The target was UPF0231 protein Shewmr7_3366 from Shewanella sp.

Target sequence: MEYEFRRNSLTGTYLASFSMDHEVLGQWFSEELGPELAKIQQVLDIIKDIQAGKRDSWRLIGGDLTLDLDEEQARIYANALGFEQEYELEESMSLYDAESEAYCGLEDLEEALLSWYKFVEKGR

Starting antibody Fv, with VH and VL each numbered sequentially: VH: QVQLVQSGAEVKKPGSSVKVSCKASGYTFTDYYISWVRQAPGQGLEWIGGINPKKGRTNYNAKFQGRVTITVDKSTTTAYMELSSLRSEDTAVYFCARAREPTGRGSLAVWGQGTTVTVSS VL: DIQMTQSPSSLSASVGDRVTITCKASQSIDYNLAWYQQKPGKAPKFLIYAASNRASGVPDRFSGSGSGTDFTLTISSLQPEDFATYFCQQSYDYPYTFGQGTKLEIK

Co-folded model of the target and the binder:
Amino acid sequence: MEYEFRRNSLTGTYLASFSMDHEVLGQWFSEELGPELAKIQQVLDIIKDIQAGKRDSWRLIGGDLTLDLDEEQARIYANALGFEQEYELEESMSLYDAESEAYCGLEDLEEALLSWYKFVEKGR
Amino acid sequence: QVQLVQSGAEVKKPGSSVKVSCKASGYTFTDYYISWVRQAPGQGLEWIGGINPKKGRTNYNAKFQGRVTITVDKSTTTAYMELSSLRSEDTAVYFCARAREPTGRGSLAVWGQGTTVTVSS
Amino acid sequence: DIQMTQSPSSLSASVGDRVTITCKASQSIDYNLAWYQQKPGKAPKFLIYAASNRASGVPDRFSGSGSGTDFTLTISSLQPEDFATYFCQQSYDYPYTFGQGTKLEIK
């Protein structure tokens, strides 16, 4: 899982880009999580709770994307995919929305979030 | 048809315990989180805790920690909530509820009919 | 704990009216918000999930909106069967918490 972070100096916006099977994480970092240090820290704290066995899962529903965490992995997916699972999956998938989800390990997501935190903090 | 059917009403004395059952049917029992929620007369809804039936992991509202035990029996697809050291303020309707999605907890899509527990001397 | 505050606590309206109920969270919960309808003596009925999505079988007159801390349930044309108490619920973090409820009475 590879990623780049940018700050648009003209608009002040923060952008994340992820490569190979993880592109939706870029959208999630940029548009759902955003550059709020407190919110980034909240997600990091939840990951630590899961790793410590204090919690077995967590779900963060965004405007377009949802983050699901469990003891084994993180899943990021488009909300439309989750809402229509029982009767619309085949039709939804016909729009080439297969890249509308990604999986990674909790440790990989934690590392990316720490890097995002530092990037946002310095760009302050 | 997804359904949760709860045990009947209970009348208890202070200091005793109550165990409410919630029989699930119409879906794969171990795939969905089960929560327990109560409602005192004329009051709002209060989440007590929940259980992952596959793993047996529980999460409790700190208000009830130490007095509540939530369990499952996979062979009968039944969840249980036991509340001990009962007080008059524990008088309420107790509901079990199932999560909307197999992978998620959160919104409570399917509800049992409720079990009235009355605690009085 | 994340506190959920509903407004108003009760209201009366006529059949055909547009009704708006609000729910405010004590911290951002993004879109992790559900709405329930409860009639006297009955279990809550699942109405809205993910702030704006109707549950299966819920009439189109019910809509949800909002994100972060401020959320709204709207009934666009009130029907006699909509007489009930409405609750919001956050699923952002444990313990899950509910608003205190809004009792809707039809004149």

All structures and binding outcomes described here were computed, not measured.

The first candidate, with VH R57H, VL N53M and VL Y94E, was predicted to bind more avidly than the starting design. VL M53 kept the asparagine's packing against target F83 and also reached target E84. VH H57 only grazed target D56 and E71, where the arginine had formed salt bridges, and VL E94 lost the tyrosine's contact with target R55. Methionine may have suited the nearby aromatic ring, but the pose also shifted, and the contacts did not clearly explain the gain. This became the working design.

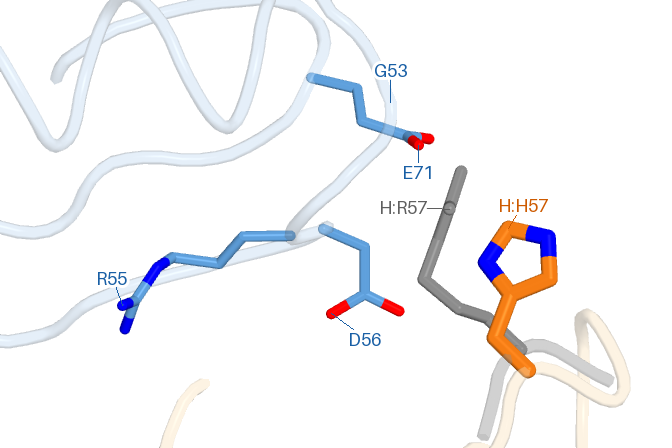
VH R57H beside target G53, R55, D56 and E71, with the old side chain gray, the new one orange and target residues blue. The close-ups each come from a single predicted structure, whose polar contacts are dashed; only those that persist from model to model count as bonds in the text.

For VH N52F, VL N32S and VL Y92F, the predicted change in binding was a large decrease. VH N52 had hydrogen-bonded to target D56, VL N32 to the backbone of target R59 and I61, and VL Y92 to target Q42. Each substitution removed or shortened a polar group, but no reliable pose emerged to show which mattered. The candidate was dropped.

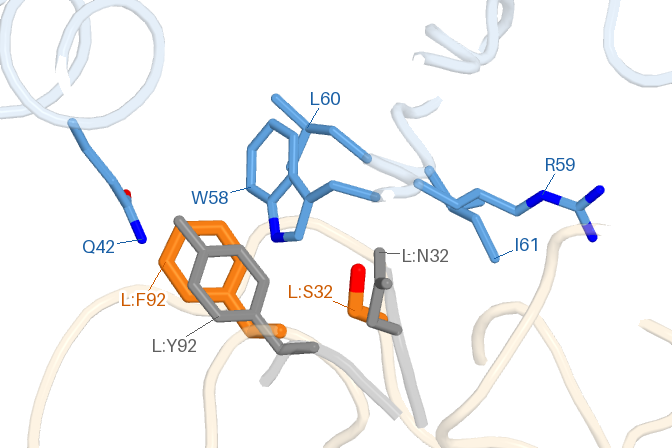
VL Y92F and N32S with target Q42, W58, R59, L60 and I61.

With VH H57N, VL Y31F and VL Y92F, the binder was expected to grip slightly more loosely than the working design, which was retained. VL F31 preserved the tyrosine's contacts with target I61, G62 and G63. VL F92 still lay against target W58 and L60 but lost Q42, a plausible cost of removing the hydroxyl. Among other shifts, VH N57 gained a hydrogen bond to target D56 as VH N52 lost one. The mild outcome suggested that VL Y92F alone had not caused the previous large drop.

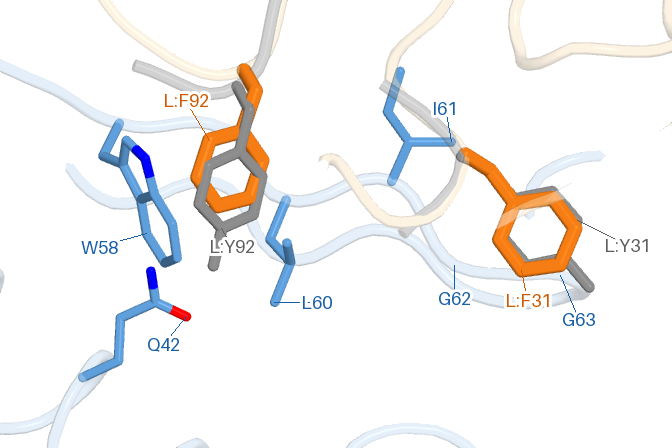
VL Y92F and Y31F with target Q42, W58 and L60 through G63.

The next candidate added VH H57R, VL D30S and VL Y31R to the working design and was modelled as the stronger binder. VH R57 regained its salt bridges to target D56 and E71 and its hydrogen bond to the target G53 backbone. VL D30S traded a salt bridge with target K39 and packing against L60 for a hydrogen bond to the target I61 backbone. VL R31 kept the tyrosine's packing and its main-chain bond to target I61, which needs no particular side chain. Restored charge pairing and the added backbone bond may both have helped, and all three substitutions were carried forward.

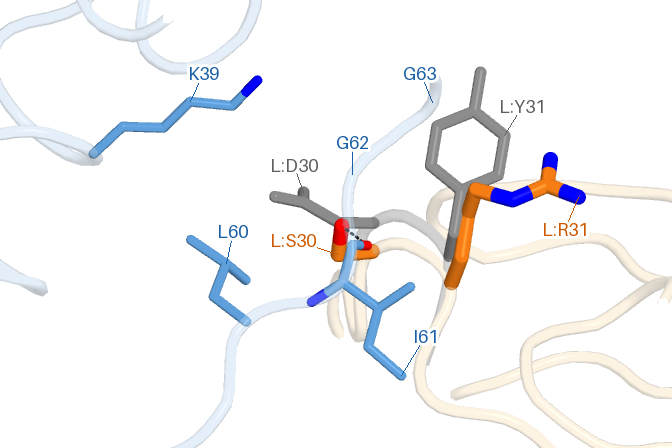
VL Y31R and D30S with target K39 and L60 through G63.

Once VH E101G, VL S30D and VL R31Y were introduced, the Fv became a weaker binder in the prediction. The VL reversions recovered their earlier contacts at the cost of the serine's hydrogen bond, while glycine removed the salt bridge from VH E101 to target R59. New salt bridges from VH R98 and R100 to target E86 apparently did not compensate, and the working design stood.

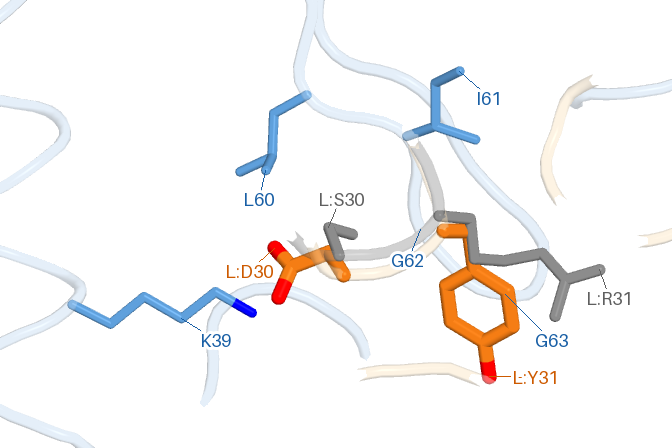
VL R31Y and S30D with target K39 and L60 through G63.

Computed binding for the candidate with VH E101Q, VL R31Y and VL N32V was far weaker than that of the working design. Its pose was uncertain, leaving only the old contacts as a guide. Glutamine lacked the charge that had paired with target R59, and valine lacked the amide that had bonded to the backbone of target R59 and I61. Either loss could have contributed, and nothing was kept.

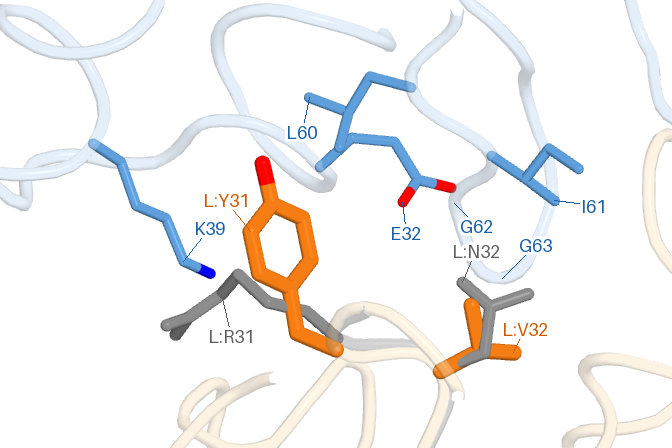
VL R31Y and N32V with target E32, K39 and L60 through G63, the old binder overlaid on the new pose.

The binder with VL S30Y, N32R and Y92L was predicted to bind far less avidly than the working design and was set aside. It could not be placed on the target with confidence. VL S30 and N32 had both reached the target backbone at I61, where much larger side chains may not have fitted. Leucine also removed the VL Y92 ring and hydroxyl, which had engaged target Q42, W58 and L60.

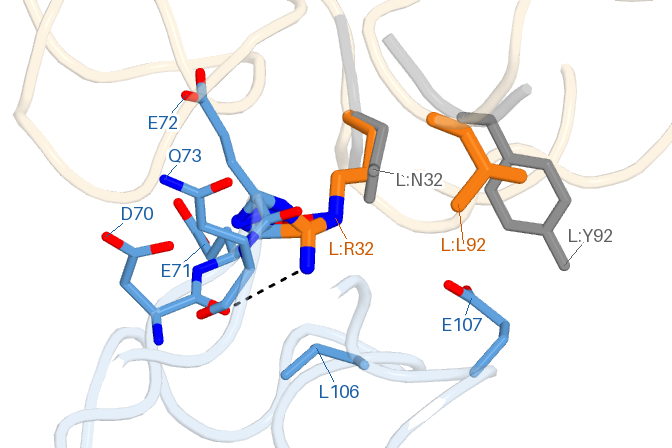
VL N32R and Y92L with target D70 through Q73, L106 and E107, the old binder overlaid on the new pose.

For VH R57H, VL A50W and VL D93Y, the computed effect was a steep fall in binding, with no dependable pose. VL A50 had sat against target I61 and F83, perhaps leaving no room for tryptophan, and VL D93 had formed a salt bridge with target R55. VH R57H again removed the arginine that paired with target D56 and E71, but its presence in an earlier improvement made the VL changes likelier causes. The working design was unchanged.

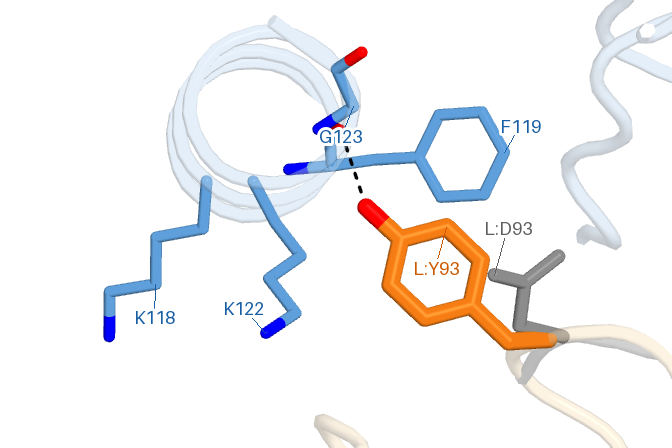
VL D93Y with target K118, F119, K122 and G123, the old binder overlaid on the new pose.

With VH N59H, VL N32I and VL A50I, the binder was expected to hold the target far more loosely than the working design did. No convincing pose was found. VH N59 had only brushed target D56, so suspicion fell on the isoleucines: one removed the VL N32 amide, and the other added branched bulk where VL A50 had met target I61 and F83. This candidate was discarded.

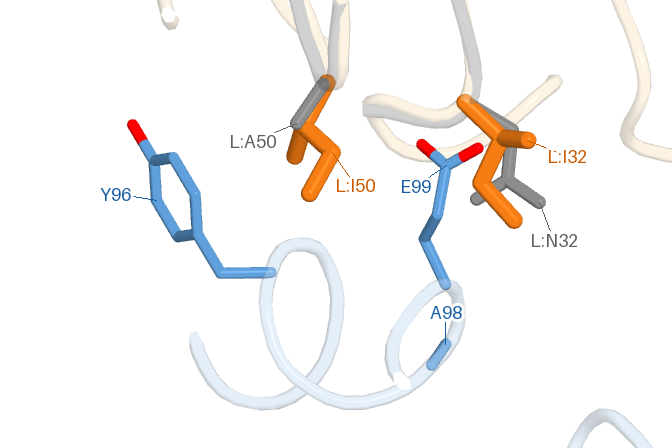
VL N32I and A50I with target Y96, A98 and E99, the old binder overlaid on the new pose.

Built from the working design, the candidate with VH R105S, VL A50K and VL Y92W was modelled as the weaker binder. VH S105 lost the arginine's salt bridge to target D56. VL K50 stayed against target I61 and hydrogen-bonded to target Y77 but no longer packed against F83. VL W92 preserved the tyrosine's packing and backbone bond, though not its hydrogen bond to target Q42. These losses seemingly outweighed new contacts from VH Y33 to target D56, and the substitutions were not adopted.

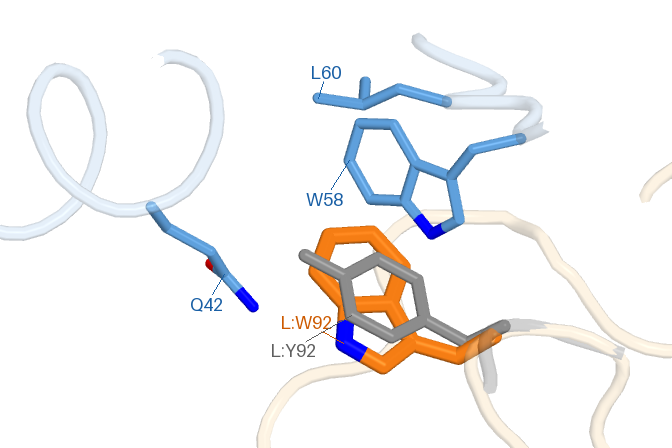
VL Y92W with target Q42, W58 and L60.

Once VH E101D, VL M53F and VL S91V were introduced, predicted binding became far tighter. VL F53 spread across target N79, F83 and E84, whereas the methionine in the working design had met only F83. VH D101 held the salt bridge to target R59 with a shorter side chain, and neighbouring VH R100 gained packing against target F83 and a hydrogen bond to the target G82 backbone. VL position 91 made no lasting target contact before or after. Fuller coverage around target F83 was a plausible explanation, although no substitution was tested alone. This became the working design.

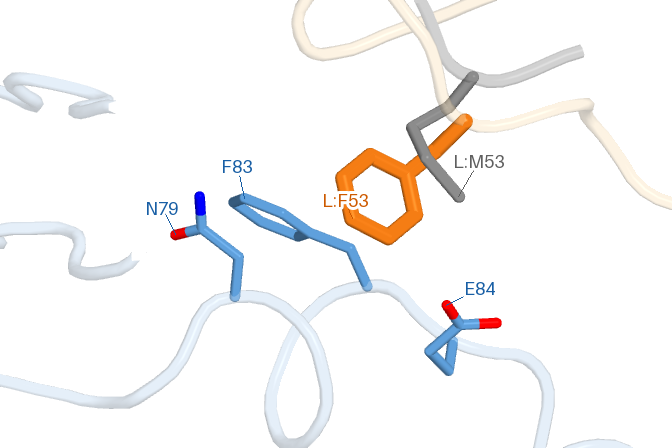
VL M53F with target N79, F83 and E84.

Computed binding with VH N52H, VH R105V and VL Y92Q was far weaker than that of the working design, and the pose was unresolved. VH N52 no longer had a stable target contact, but VH R105 had paired with target D56 and hydrogen-bonded to S57, which a valine side chain could not do. Glutamine removed the VL ring that had rested on target W58 and L60. Those two changes were the likelier causes, and the candidate was dropped.

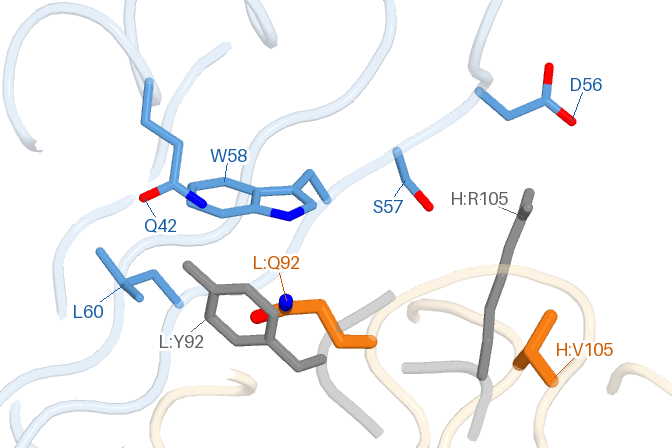
VL Y92Q and VH R105V with target Q42, D56, S57, W58 and L60.

The binder with VH N52K, K54S and A99G was predicted to bind about as avidly as the working design. None of these positions consistently touched the target before or after, which probably explained the tolerance. Hydrogen bonds from VH R57 to the target G53 backbone and from VH R105 to target S57 disappeared without an evident cost. The working design was retained.

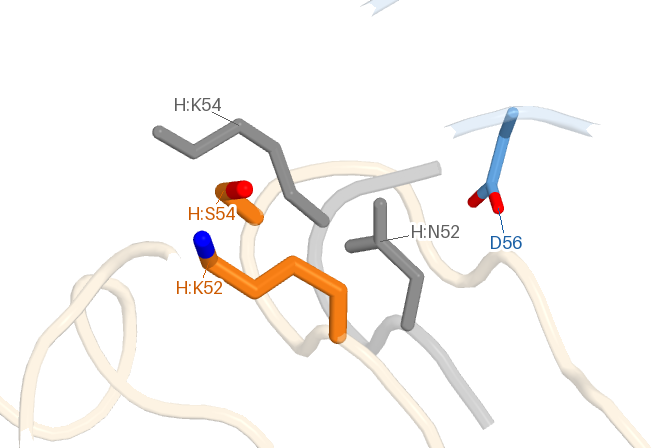
VH N52K and K54S with target D56.

For VH D101G, VL R31Y and VL F53I, the predicted change in binding was a decrease. VH G101 gave up the salt bridge to target R59 and made a backbone hydrogen bond to target Y87, while VH R100 and P102 found new contacts nearby. VL I53 kept target F83 but lost N79 and E84. Since VL Y31 preserved the arginine's contacts, the missing acid and ring were the more plausible causes. None of the substitutions was carried forward.

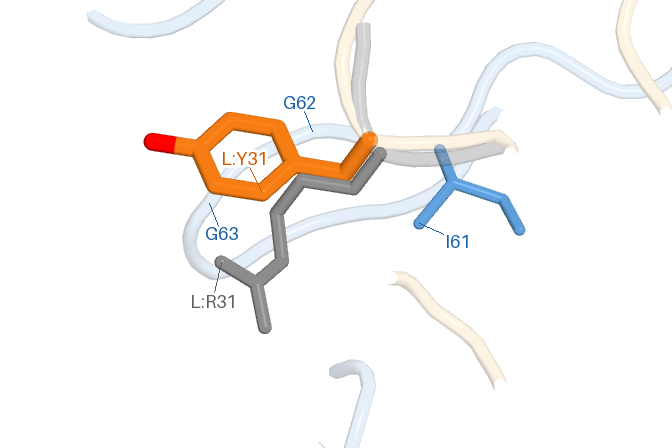
VL R31Y with target I61, G62 and G63.

The best design overall was the eleventh candidate, predicted to bind far more strongly than the start. It differed from the starting Fv by VH E101D and by VL D30S, Y31R, N53F, S91V and Y94E.

Final sequence: VH: QVQLVQSGAEVKKPGSSVKVSCKASGYTFTDYYISWVRQAPGQGLEWIGGINPKKGRTNYNAKFQGRVTITVDKSTTTAYMELSSLRSEDTAVYFCARARDPTGRGSLAVWGQGTTVTVSS VL: DIQMTQSPSSLSASVGDRVTITCKASQSISRNLAWYQQKPGKAPKFLIYAASFRASGVPDRFSGSGSGTDFTLTISSLQPEDFATYFCQQVYDEPYTFGQGTKLEIK

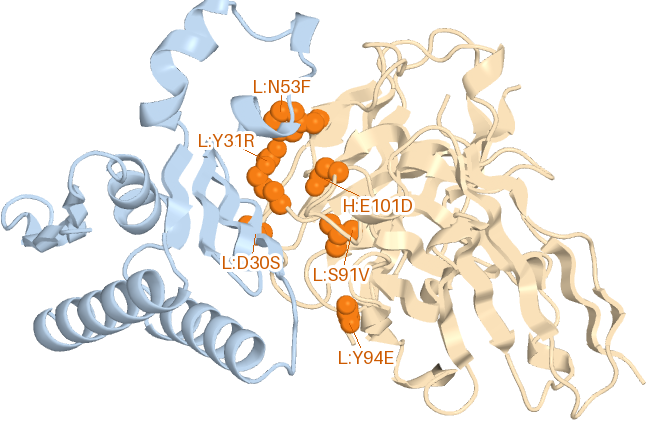
The whole final complex, with the target pale blue, the binder pale orange and side chains that differ from the start shown as orange spheres.

Because substitutions always came in groups, the preferences at single positions remained inferences. Along the target backbone from R59 to I61, the predictions favored compact hydrogen-bonding side chains: serine at VL 30 and especially asparagine at VL 32, whose every replacement accompanied a large loss. VL 31 made its main-chain bond with tyrosine, phenylalanine or arginine, the last appearing in the best design. Around target F83, they favored a small alanine at VL 50 and a broad aromatic ring at VL 53, alongside VL Y49 and VH R100. At VL 92 they favored tyrosine, offering a ring to target W58 and L60 and a hydroxyl to Q42.

The predictions also favored complementary charges: acids at VH 101 and VL 93 for target R59 and R55, respectively, and basic residues at VH 55, 57 and 105 near target D56 and E71. VH 52, 54 and 99 tolerated change in the best design. The changes to avoid, as modelled, were replacing VL N32, enlarging VL A50, removing the ring at VL 92, and neutralizing VH 101 or 105.